# Substitutions in a minibinder against an outer membrane beta-barrel protein

The target is an outer membrane beta-barrel protein from a Pseudobdellovibrionaceae bacterium.

Target sequence: MKHLLLSALLVGSVFTVQAAHADDFGLEVGFRQQSGTLDATGVTAKSQSGYQLGVSGFFPFQGNLGLRSGFFYVNRPLAVDVDAGGGDAKISLTYFEVPLALAYKFEDYASVFGGVALSINLDKTYDGNGILKGQKVDDVKSPVLPLILGASFKFAPQMGTSVFFESFGGEAAKGLKDFKAVGANLVIYFE

Starting binder: DKYERNLYKFIIFHYFGLRILKSMLLYKKVKDSDDDDDDDVADDIKKLLFKNIFSLFSFAANA

Structure prediction before any mutation:
């Protein structure tokens, strides 16, 4: 007990000192235009607006080069229309996502980043009508590994924006593939 | 060495993130159960989840 308590105090003390030097942790909240493909005859996937929120960090390892990471709650919705009519639906897959992207900072106000994310499914919803009533989302894949490209811009001492494009070509669920998105986040930097 | 400090920040940040993930997966598992008496367990997992989120925010704000 005494050793564990002492270790916690030492970690806390080191953590406090290091916190004074961490400029690039931020809260991110934004939205995305999500698209995808249905591998089924007679239906068409339509893009939908989704959202994400989370926390991000920059971890330098060589000059201006570092690792961008974070933890995001990501909503990836799609609409489904029957080509001949008679029904529509909305699918929504929600994920916990850990980006692991290489990032390069230009000065203190801009960066670009590219890499992958580990995205773990947390929830699925389906709401269909007409001939699509009673269907469901089967065989949700988890984890999935989207490719991510983006940039961030700090336009105020505590505020910025990030913009991104993401893509993964595999299945997100049975018959649901080729997820792509573009999006933007407001970033509120911690000091 | 500053790279060593950045490694510790990386490890601690992801430690809190993994605790959040574990809480979310546990909530999902309980929610997907057909056992109706799990509502109290689900509420306890929600409280744990929010505690872990608060811990991550506290670390990020002080890092």
């Amino acid at each position: 007990m005494k050793h564990l308590l002492l270790s916690a105090l030492l970690v806390g003390s080191v953590f406090t000192v290091q916190a004074a030097h961490a400029d690039d942790f931020g809260l991110e909240v934004g939205f995305r235009q999500q698209s995808g493909t249905l591998d089924a005859t007679g239906v068409t996937a339509k893009s939908q607006s989704g959202y994400q929120l989370g926390v991000s960090g920059f971890f330098p390892f060589q000059g201006n080069l570092g690792l961008r990471s974070g933890f995001f709650y990501v909503n990836r919705p799609l609409a489904v229309d029957v080509d001949a009519g008679g029904g529509d639906a909305k699918i929504s897959l929600t994920y916990f996502e850990v980006p692991l992207a290489l990032a390069y900072k230009f000065e203190d106000y801009a960066s670009v980043f590219g890499g992958v994310a580990l995205s773990i499914n947390l929830d699925k919803t389906y709401d269909g009508n007409g001939i699509l009533k009673g269907q469901k989302v089967d065989d949700v894949k988890s984890p999935v590994l989207p490719l991510i490209l983006g940039a961030s811009f700090k336009f105020a001492p505590q505020m910025g924006t990030s913009v991104f494009f993401e893509s993964f070509g595999g299945e997100a669920a049975k018959g649901l593939k080729d997820f792509k998105a573009v999006g933007a986040n407001l970033v509120i930097y911690f000091e | 060495d500053k790279y060593e400090r950045n490694l510790y920040k990386f490890i601690i940040f992801h430690y809190f993130g993994l605790r959040i993930l574990k809480s979310m997966l546990l909530y999902k598992k309980v929610k997907d159960s057909d056992d109706d008496d799990d509502d109290d367990v689900a509420d306890d997992i929600k409280k744990l989840l929010f505690k872990n989120i608060f811990s991550l925010f506290s670390f990020a704000a002080n890092a």

All structures and binding outcomes described here are computed, and none has been measured.

Candidate 1 is K28M/L56V/A60K. In the starting binder, Lys28 rests on target Leu122, Leu56 on target Val55, and Ala60 on target Phe25 and Phe190. Here the substitutions sharply lower predicted binding. No reliable pose emerges. A charge between two phenylalanines is a plausible cause, though the three changes cannot be separated.

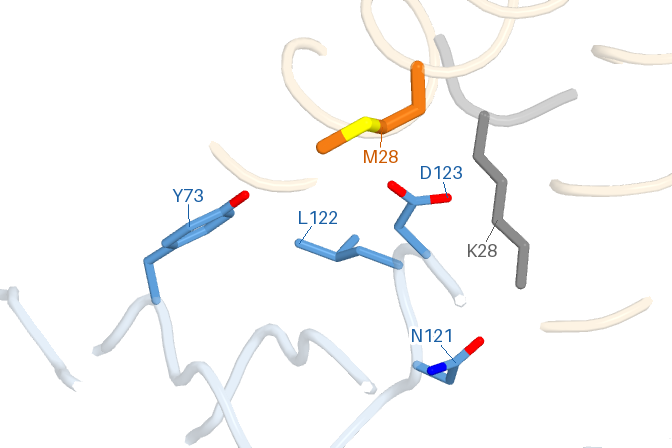
K28M near target Asn121, Leu122 and Asp123, with the old side chain gray, the new one orange and target residues blue. Each close-up shows one of several predicted models, with close polar atoms joined by dashes; the discussion ignores those that don't recur across predictions.

Candidate 2, L21T/M24I/A60P, changes binder Ala60 along with Leu21 and Met24, which share target Phe96 and reach Ile120 and Leu122, respectively. Due to these substitutions, the modelled interaction is badly undermined. The binder's placement is uncertain; threonine may weaken a hydrophobic patch, and proline may distort the second helix.

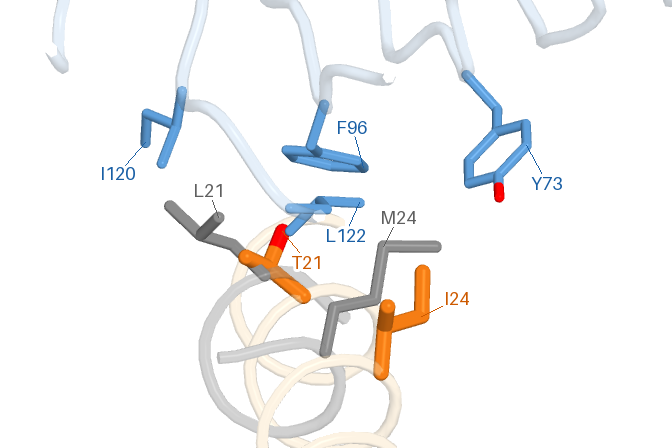
M24I and L21T beside target Phe96, Ile120 and Leu122.

Candidate 3 is H14W/I20Y/A61W. Binder His14 hydrogen-bonds to target Ser69 and lies against Phe59 and Phe71, while binder Ile20 and Ala61 graze target Phe96 and Phe190. With this set, predicted binding suffers severely. There is no dependable pose, but three larger side chains could crowd the interface, and tryptophan may not reproduce the histidine's hydrogen bond.

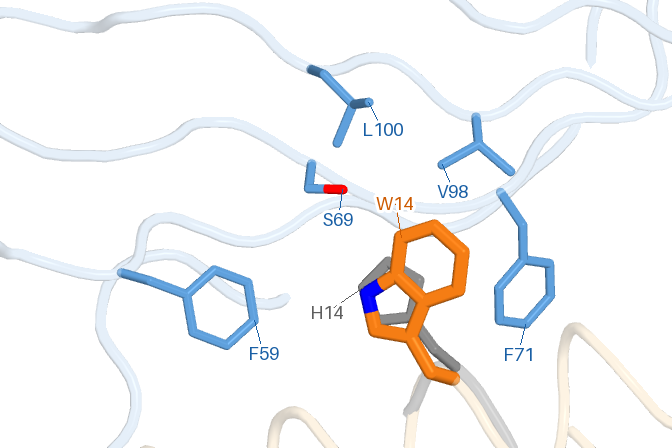
H14W beside target Phe59, Ser69 and Phe71.

Candidate 4 is Y3N/E4L/R5D. Binder Tyr3 leans on target Phe61 and Gln62; the other two residues have no lasting contacts. The combination likely leaves predicted complex formation about the same. Binder Asn3 only brushes target Phe61, but the pose shifts, giving binder Lys9 a salt bridge to target Asp23 and seating binder Ala61 on target Phe190. These gains may offset the lost ring. The starting design remains the current lead.

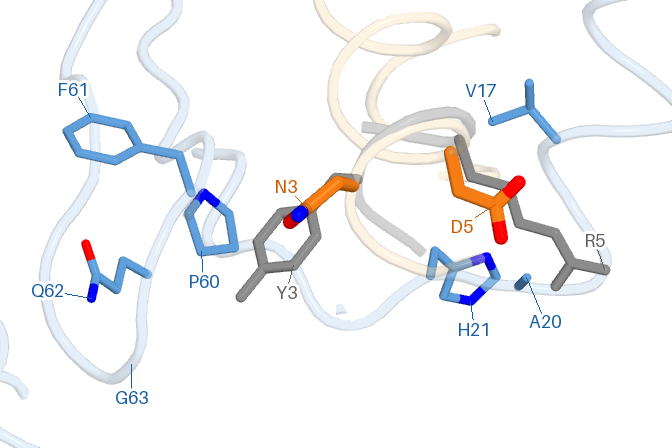
Y3N and R5D with target Pro60, Phe61 and Gln62.

Candidate 5, N62S, alters a binder residue that just reaches target Ala20. Placed in the current lead, it leaves predicted binding roughly where it was and is not kept. Serine makes no consistent contact, suggesting that the asparagine contributes little.

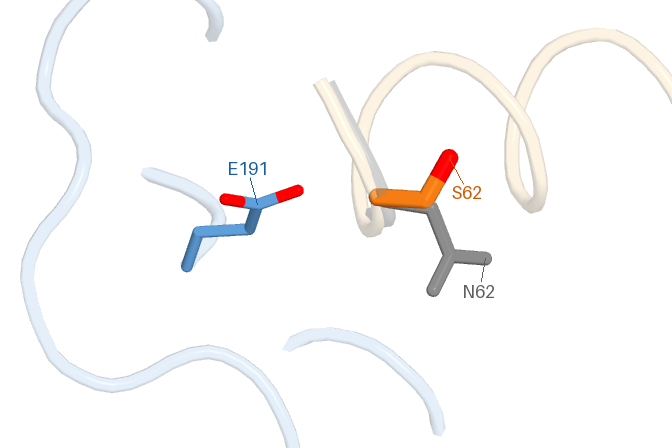
N62S near target Glu191, with the old binder superposed on the new pose.

Candidate 6 is R5W/A60W/N62I. Binder Arg5 has no regular partner, Ala60 meets target Phe25 and Phe190, and Asn62 skims target Ala20. Here the substitutions greatly lower computed binding. No convincing complex forms. Since binder positions 5 and 62 have tolerated other changes, an oversized Trp60 is the main suspect, though it is not tested alone.

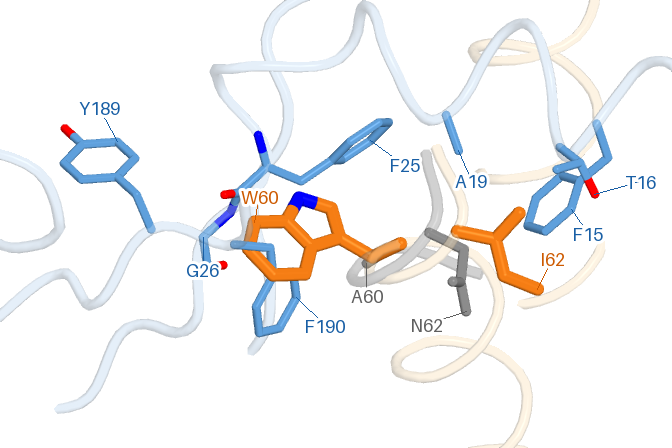
A60W and N62I, overlaid on the earlier pose, with target Ala19, Phe25 and Phe190.

Candidate 7 is F13Y/I20K/A63K. Binder Phe13 nestles among target Phe25, Val55, Phe59, Gly70 and Phe71; binder Ile20 grazes target Phe96, and binder Ala63 rests on target Phe25. Due to these changes, the predicted interaction is strongly undermined. The pose is unresolved. All three bring polar groups to hydrophobic surfaces, probably at a cost in desolvation.

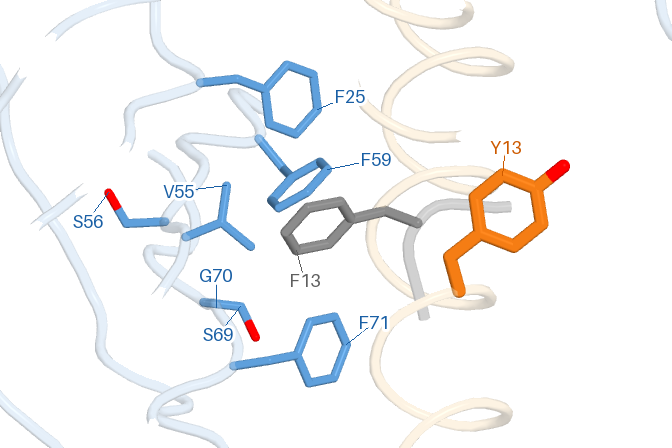
F13Y, overlaid on the earlier pose, among target Phe25, Val55, Phe59 and Phe71.

Candidate 8, N6G/F13Y/L25I, changes binder Phe13 again. Binder Asn6 hydrogen-bonds to the backbone of target Pro60, and binder Leu25 lightly contacts target Asn121 and Leu122. For this trio, modelled binding suffers heavily, with no trustworthy pose. The recurrence of F13Y suggests that its hydroxyl fits poorly, although glycine also removes a hydrogen-bonding side chain and may loosen the helix.

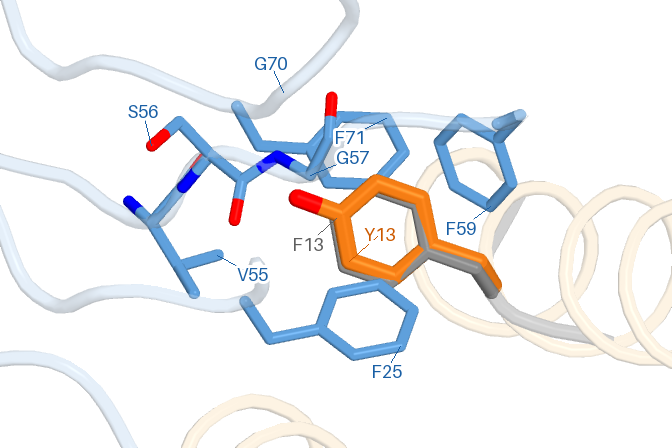
F13Y, superposed on the earlier pose, with target Val55, Gly57, Phe59 and Gly70.

Candidate 9, A60M, changes only the binder alanine facing target Phe25 and Phe190. It is predicted to favor complex formation strongly and becomes the current lead. Met60 keeps both partners and adds target Val55, so a flexible, nonpolar chain probably fills space that alanine leaves empty. Binder Phe57 gains target Phe190 and binder Phe59 gains target Phe25, while binder His14 loses target Phe59 and binder Leu56 loses target Val55.

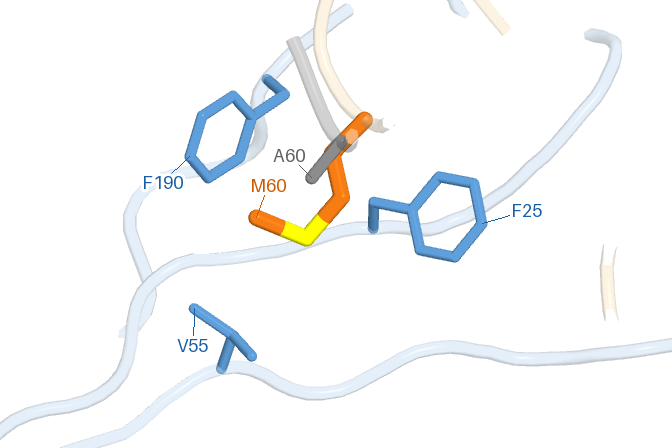
A60M among target Phe25, Val55 and Phe190.

Candidate 10 is F10Y/K28F/F57P. Binder Phe10 covers target Phe59 and Leu67, binder Lys28 meets target Leu122, and binder Phe57 spans target Leu27, Val55 and Phe190. In the current lead, these substitutions shift predicted binding very unfavorably. The binder cannot be placed with confidence. Proline removes an aromatic contact and may disrupt the helix, but either other change could contribute.

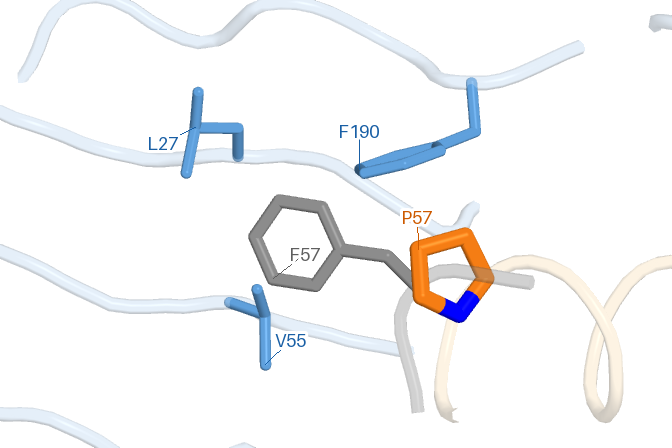
F57P, overlaid on the earlier pose, with target Leu27, Val55 and Phe190.

Candidate 11, G17Y, replaces a binder glycine in glancing contact with target Phe71 and Phe96. Here one substitution drastically lowers predicted binding. No reliable pose remains. The glycine probably lets the first helix lie close to the target's strands, leaving no room for a ring.

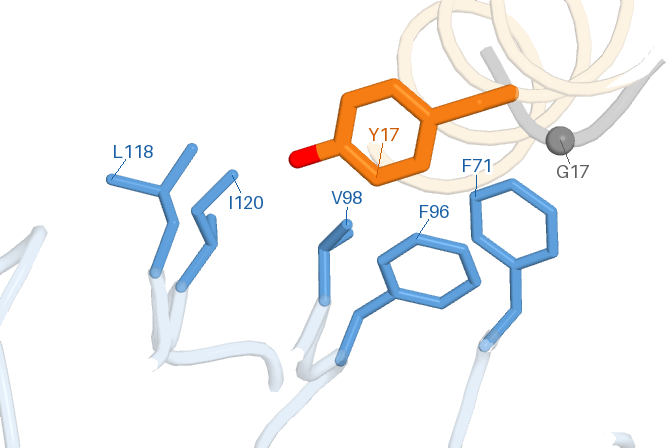
G17Y beside target Phe71, Phe96 and Val98.

Candidate 12, F57E, replaces the binder ring lying on target Leu27, Val55 and Phe190. Due to F57E, the computed interaction is undermined. Glutamate instead contacts target Gly12 and hydrogen-bonds to the Ser13 backbone, while binder Phe50 and Leu56 pick up target Leu4 and Phe71. These additions apparently do not repay the loss of the ring's hydrophobic packing.

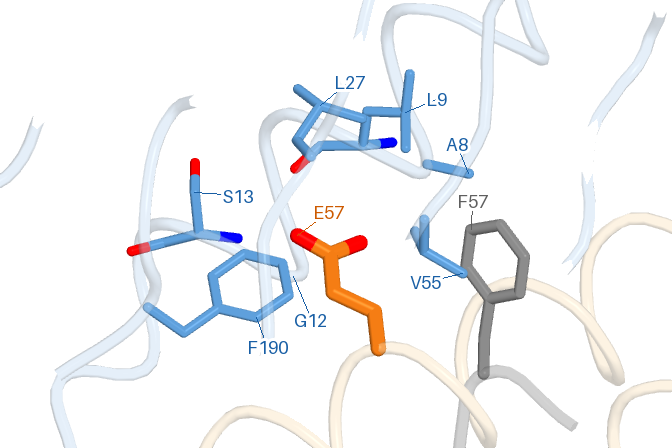
F57E with target Gly12, Ser13, Leu27, Val55 and Phe190.

Candidate 13, F57Y/F59M/A61S, changes that same ring, binder Phe59 on target Phe25, and binder Ala61 at the edge of target Phe190. With these substitutions, predicted binding suffers. Met59 and Ser61 preserve their predecessors' contacts, but Tyr57 retains only target Phe190. Losing target Leu27 and Val55 is a likely explanation, though F57Y is not isolated.

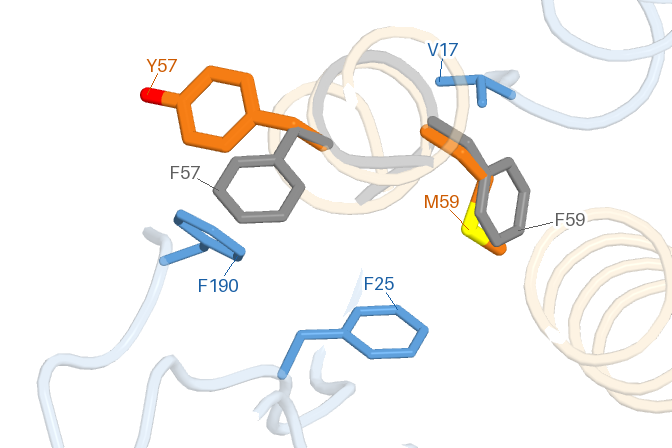
F57Y and F59M near target Phe25 and Phe190, with the old binder superposed on the new pose.

Candidate 14 is Y15I/K28R/K31R. Of these binder residues, only Lys28 has a steady partner, target Leu122. The set is predicted to favor complex formation and joins A60M in the current lead. Arg28 keeps that contact and hydrogen-bonds to the backbone of target Asn121; Arg31 bonds to the backbone of target Leu122 and forms a salt bridge with Asp123. Arginine's reach and multiple donors plausibly suit this strand. Ile15 makes no lasting contact, but the credit cannot be divided. Binder Tyr27 also gains target Met1, binder Lys46 and Phe50 gain target Leu4, and binder Phe59 eases off target Phe25.

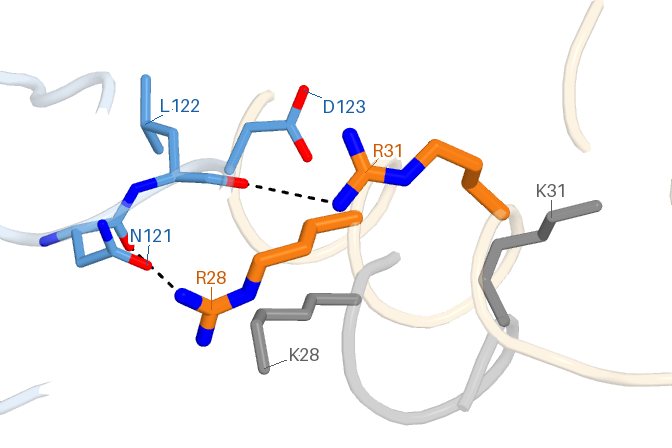
K28R and K31R alongside target Asn121, Leu122 and Asp123.

Candidate 15 is N6D/S58N/M60F. Binder Asn6 bonds to the target Pro60 backbone, Ser58 has no regular partner, and Met60 contacts target Phe25, Val55 and Phe190. Introduced into the current lead, the changes shift modelled binding steeply downward. The pose is indeterminate. Aspartate cannot donate a hydrogen bond as asparagine does, and a rigid ring may fit poorly where methionine bends.

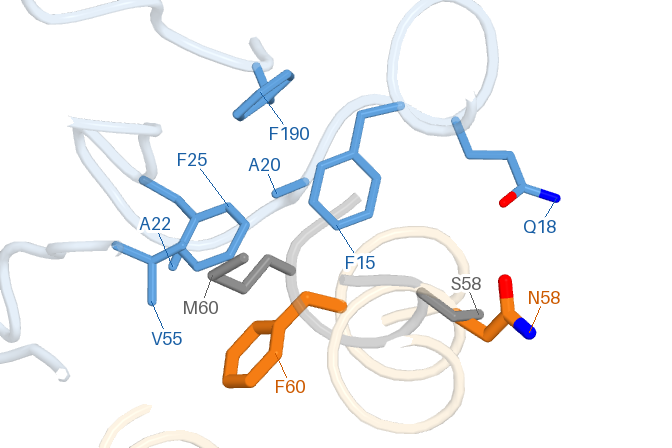
M60F and S58N with target Phe25, Val55 and Phe190.

Candidate 16, F59L, alters a binder ring that now only brushes target Phe25. Here the substitution greatly lowers predicted binding. Leu59 has no steady contact, binder Arg31 loses its backbone hydrogen bond, and binder Tyr3 and Phe50 lose target Gln62 and Ser7. The local contacts do not explain so large an effect.

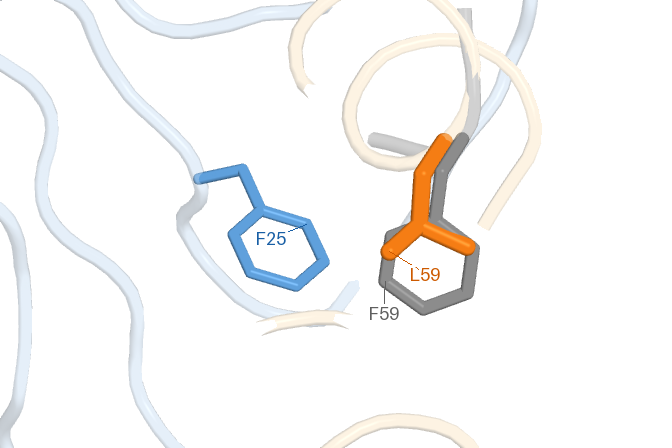
F59L beside target Phe25.

Candidate 17 is R28W/L49N/F57H. Binder Arg28 engages target Asn121 and Leu122, binder Leu49 grazes target Leu4, and binder Phe57 now rests on target Gly12 and Val55. Due to these substitutions, the predicted interaction is severely undermined. No credible pose appears. Losing the arginine's hydrogen bond and making two hydrophobic positions polar could both matter.

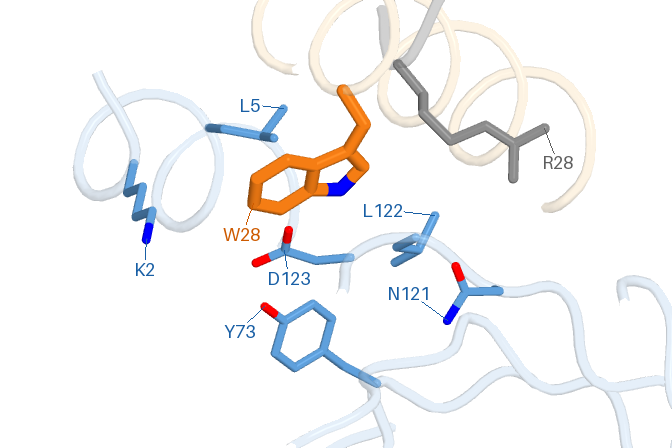
R28W near target Tyr73, Asn121, Leu122 and Asp123.

Candidate 18 is N6T/F16L/A42K. Binder Asn6 contacts target Pro60 and bonds to its backbone, while binder Phe16 and Ala42 lack steady partners. With this combination, predicted binding improves, and all three are kept. Thr6 gives up the hydrogen bond but fits against target Phe59 and Pro60, perhaps helped by its methyl group. Leu16 and Lys42 remain unengaged, though they could act indirectly. Binder Phe59 regains target Phe25, and the packing against target Met1 and Leu4 disappears, suggesting it is dispensable.

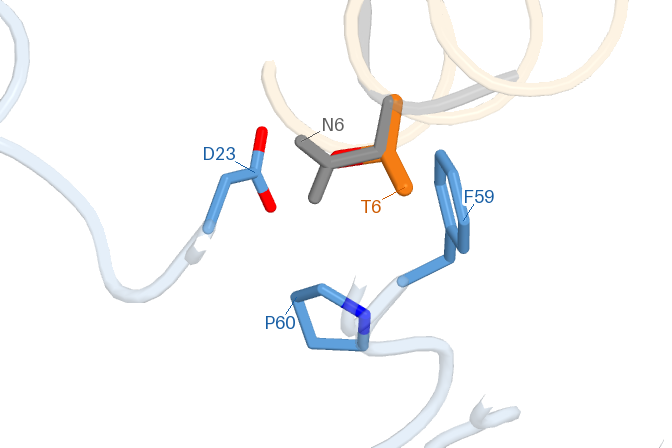
N6T near target Phe59 and Pro60, with the old binder superposed on the new pose.

Candidate 18 is the best design overall, carrying N6T/Y15I/F16L/K28R/K31R/A42K/A60M. It is predicted to bind far better than the start, and its interface is modelled with confidence.

Final binder: DKYERTLYKFIIFHILGLRILKSMLLYRKVRDSDDDDDDDVKDDIKKLLFKNIFSLFSFMANA

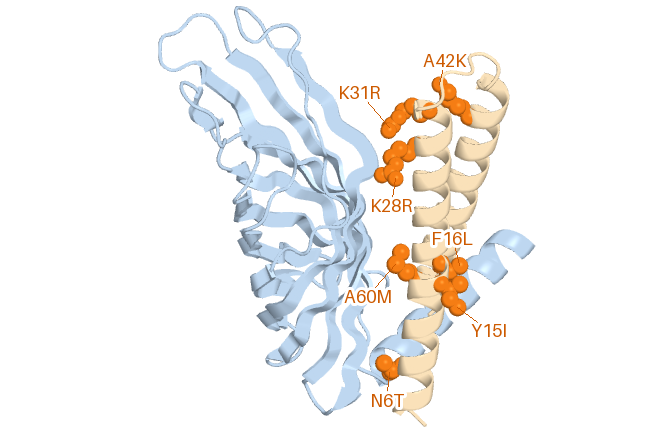
The final complex, with the target pale blue, the binder pale orange and side chains that differ from the start as orange spheres.

The predictions favor a binder that lays a closely fitted hydrophobic face across the target's strands. On the binder's first helix, that means aromatic Phe10 and Phe13, aliphatic Ile20 and Leu21, Met24, and a tiny Gly17. On its second, they favor flexible Met60 against target Phe25, Val55 and Phe190, with phenylalanine at binder positions 57 and 59. Polar residues are favored where they find partners: binder His14 at target Ser69, and binder Arg28 and Arg31 along target Asn121 to Asp123. Those arginines, like binder Thr6, are supported only as parts of combinations.

The predictions argue most directly against bulk at binder position 17, an acid at 57 and leucine at 59, so a light contact is no assurance that a position is free to change. Less directly, they disfavor hydroxyls on the rings at 13 and 57, proline in the second helix, and charged or aromatic side chains at 60.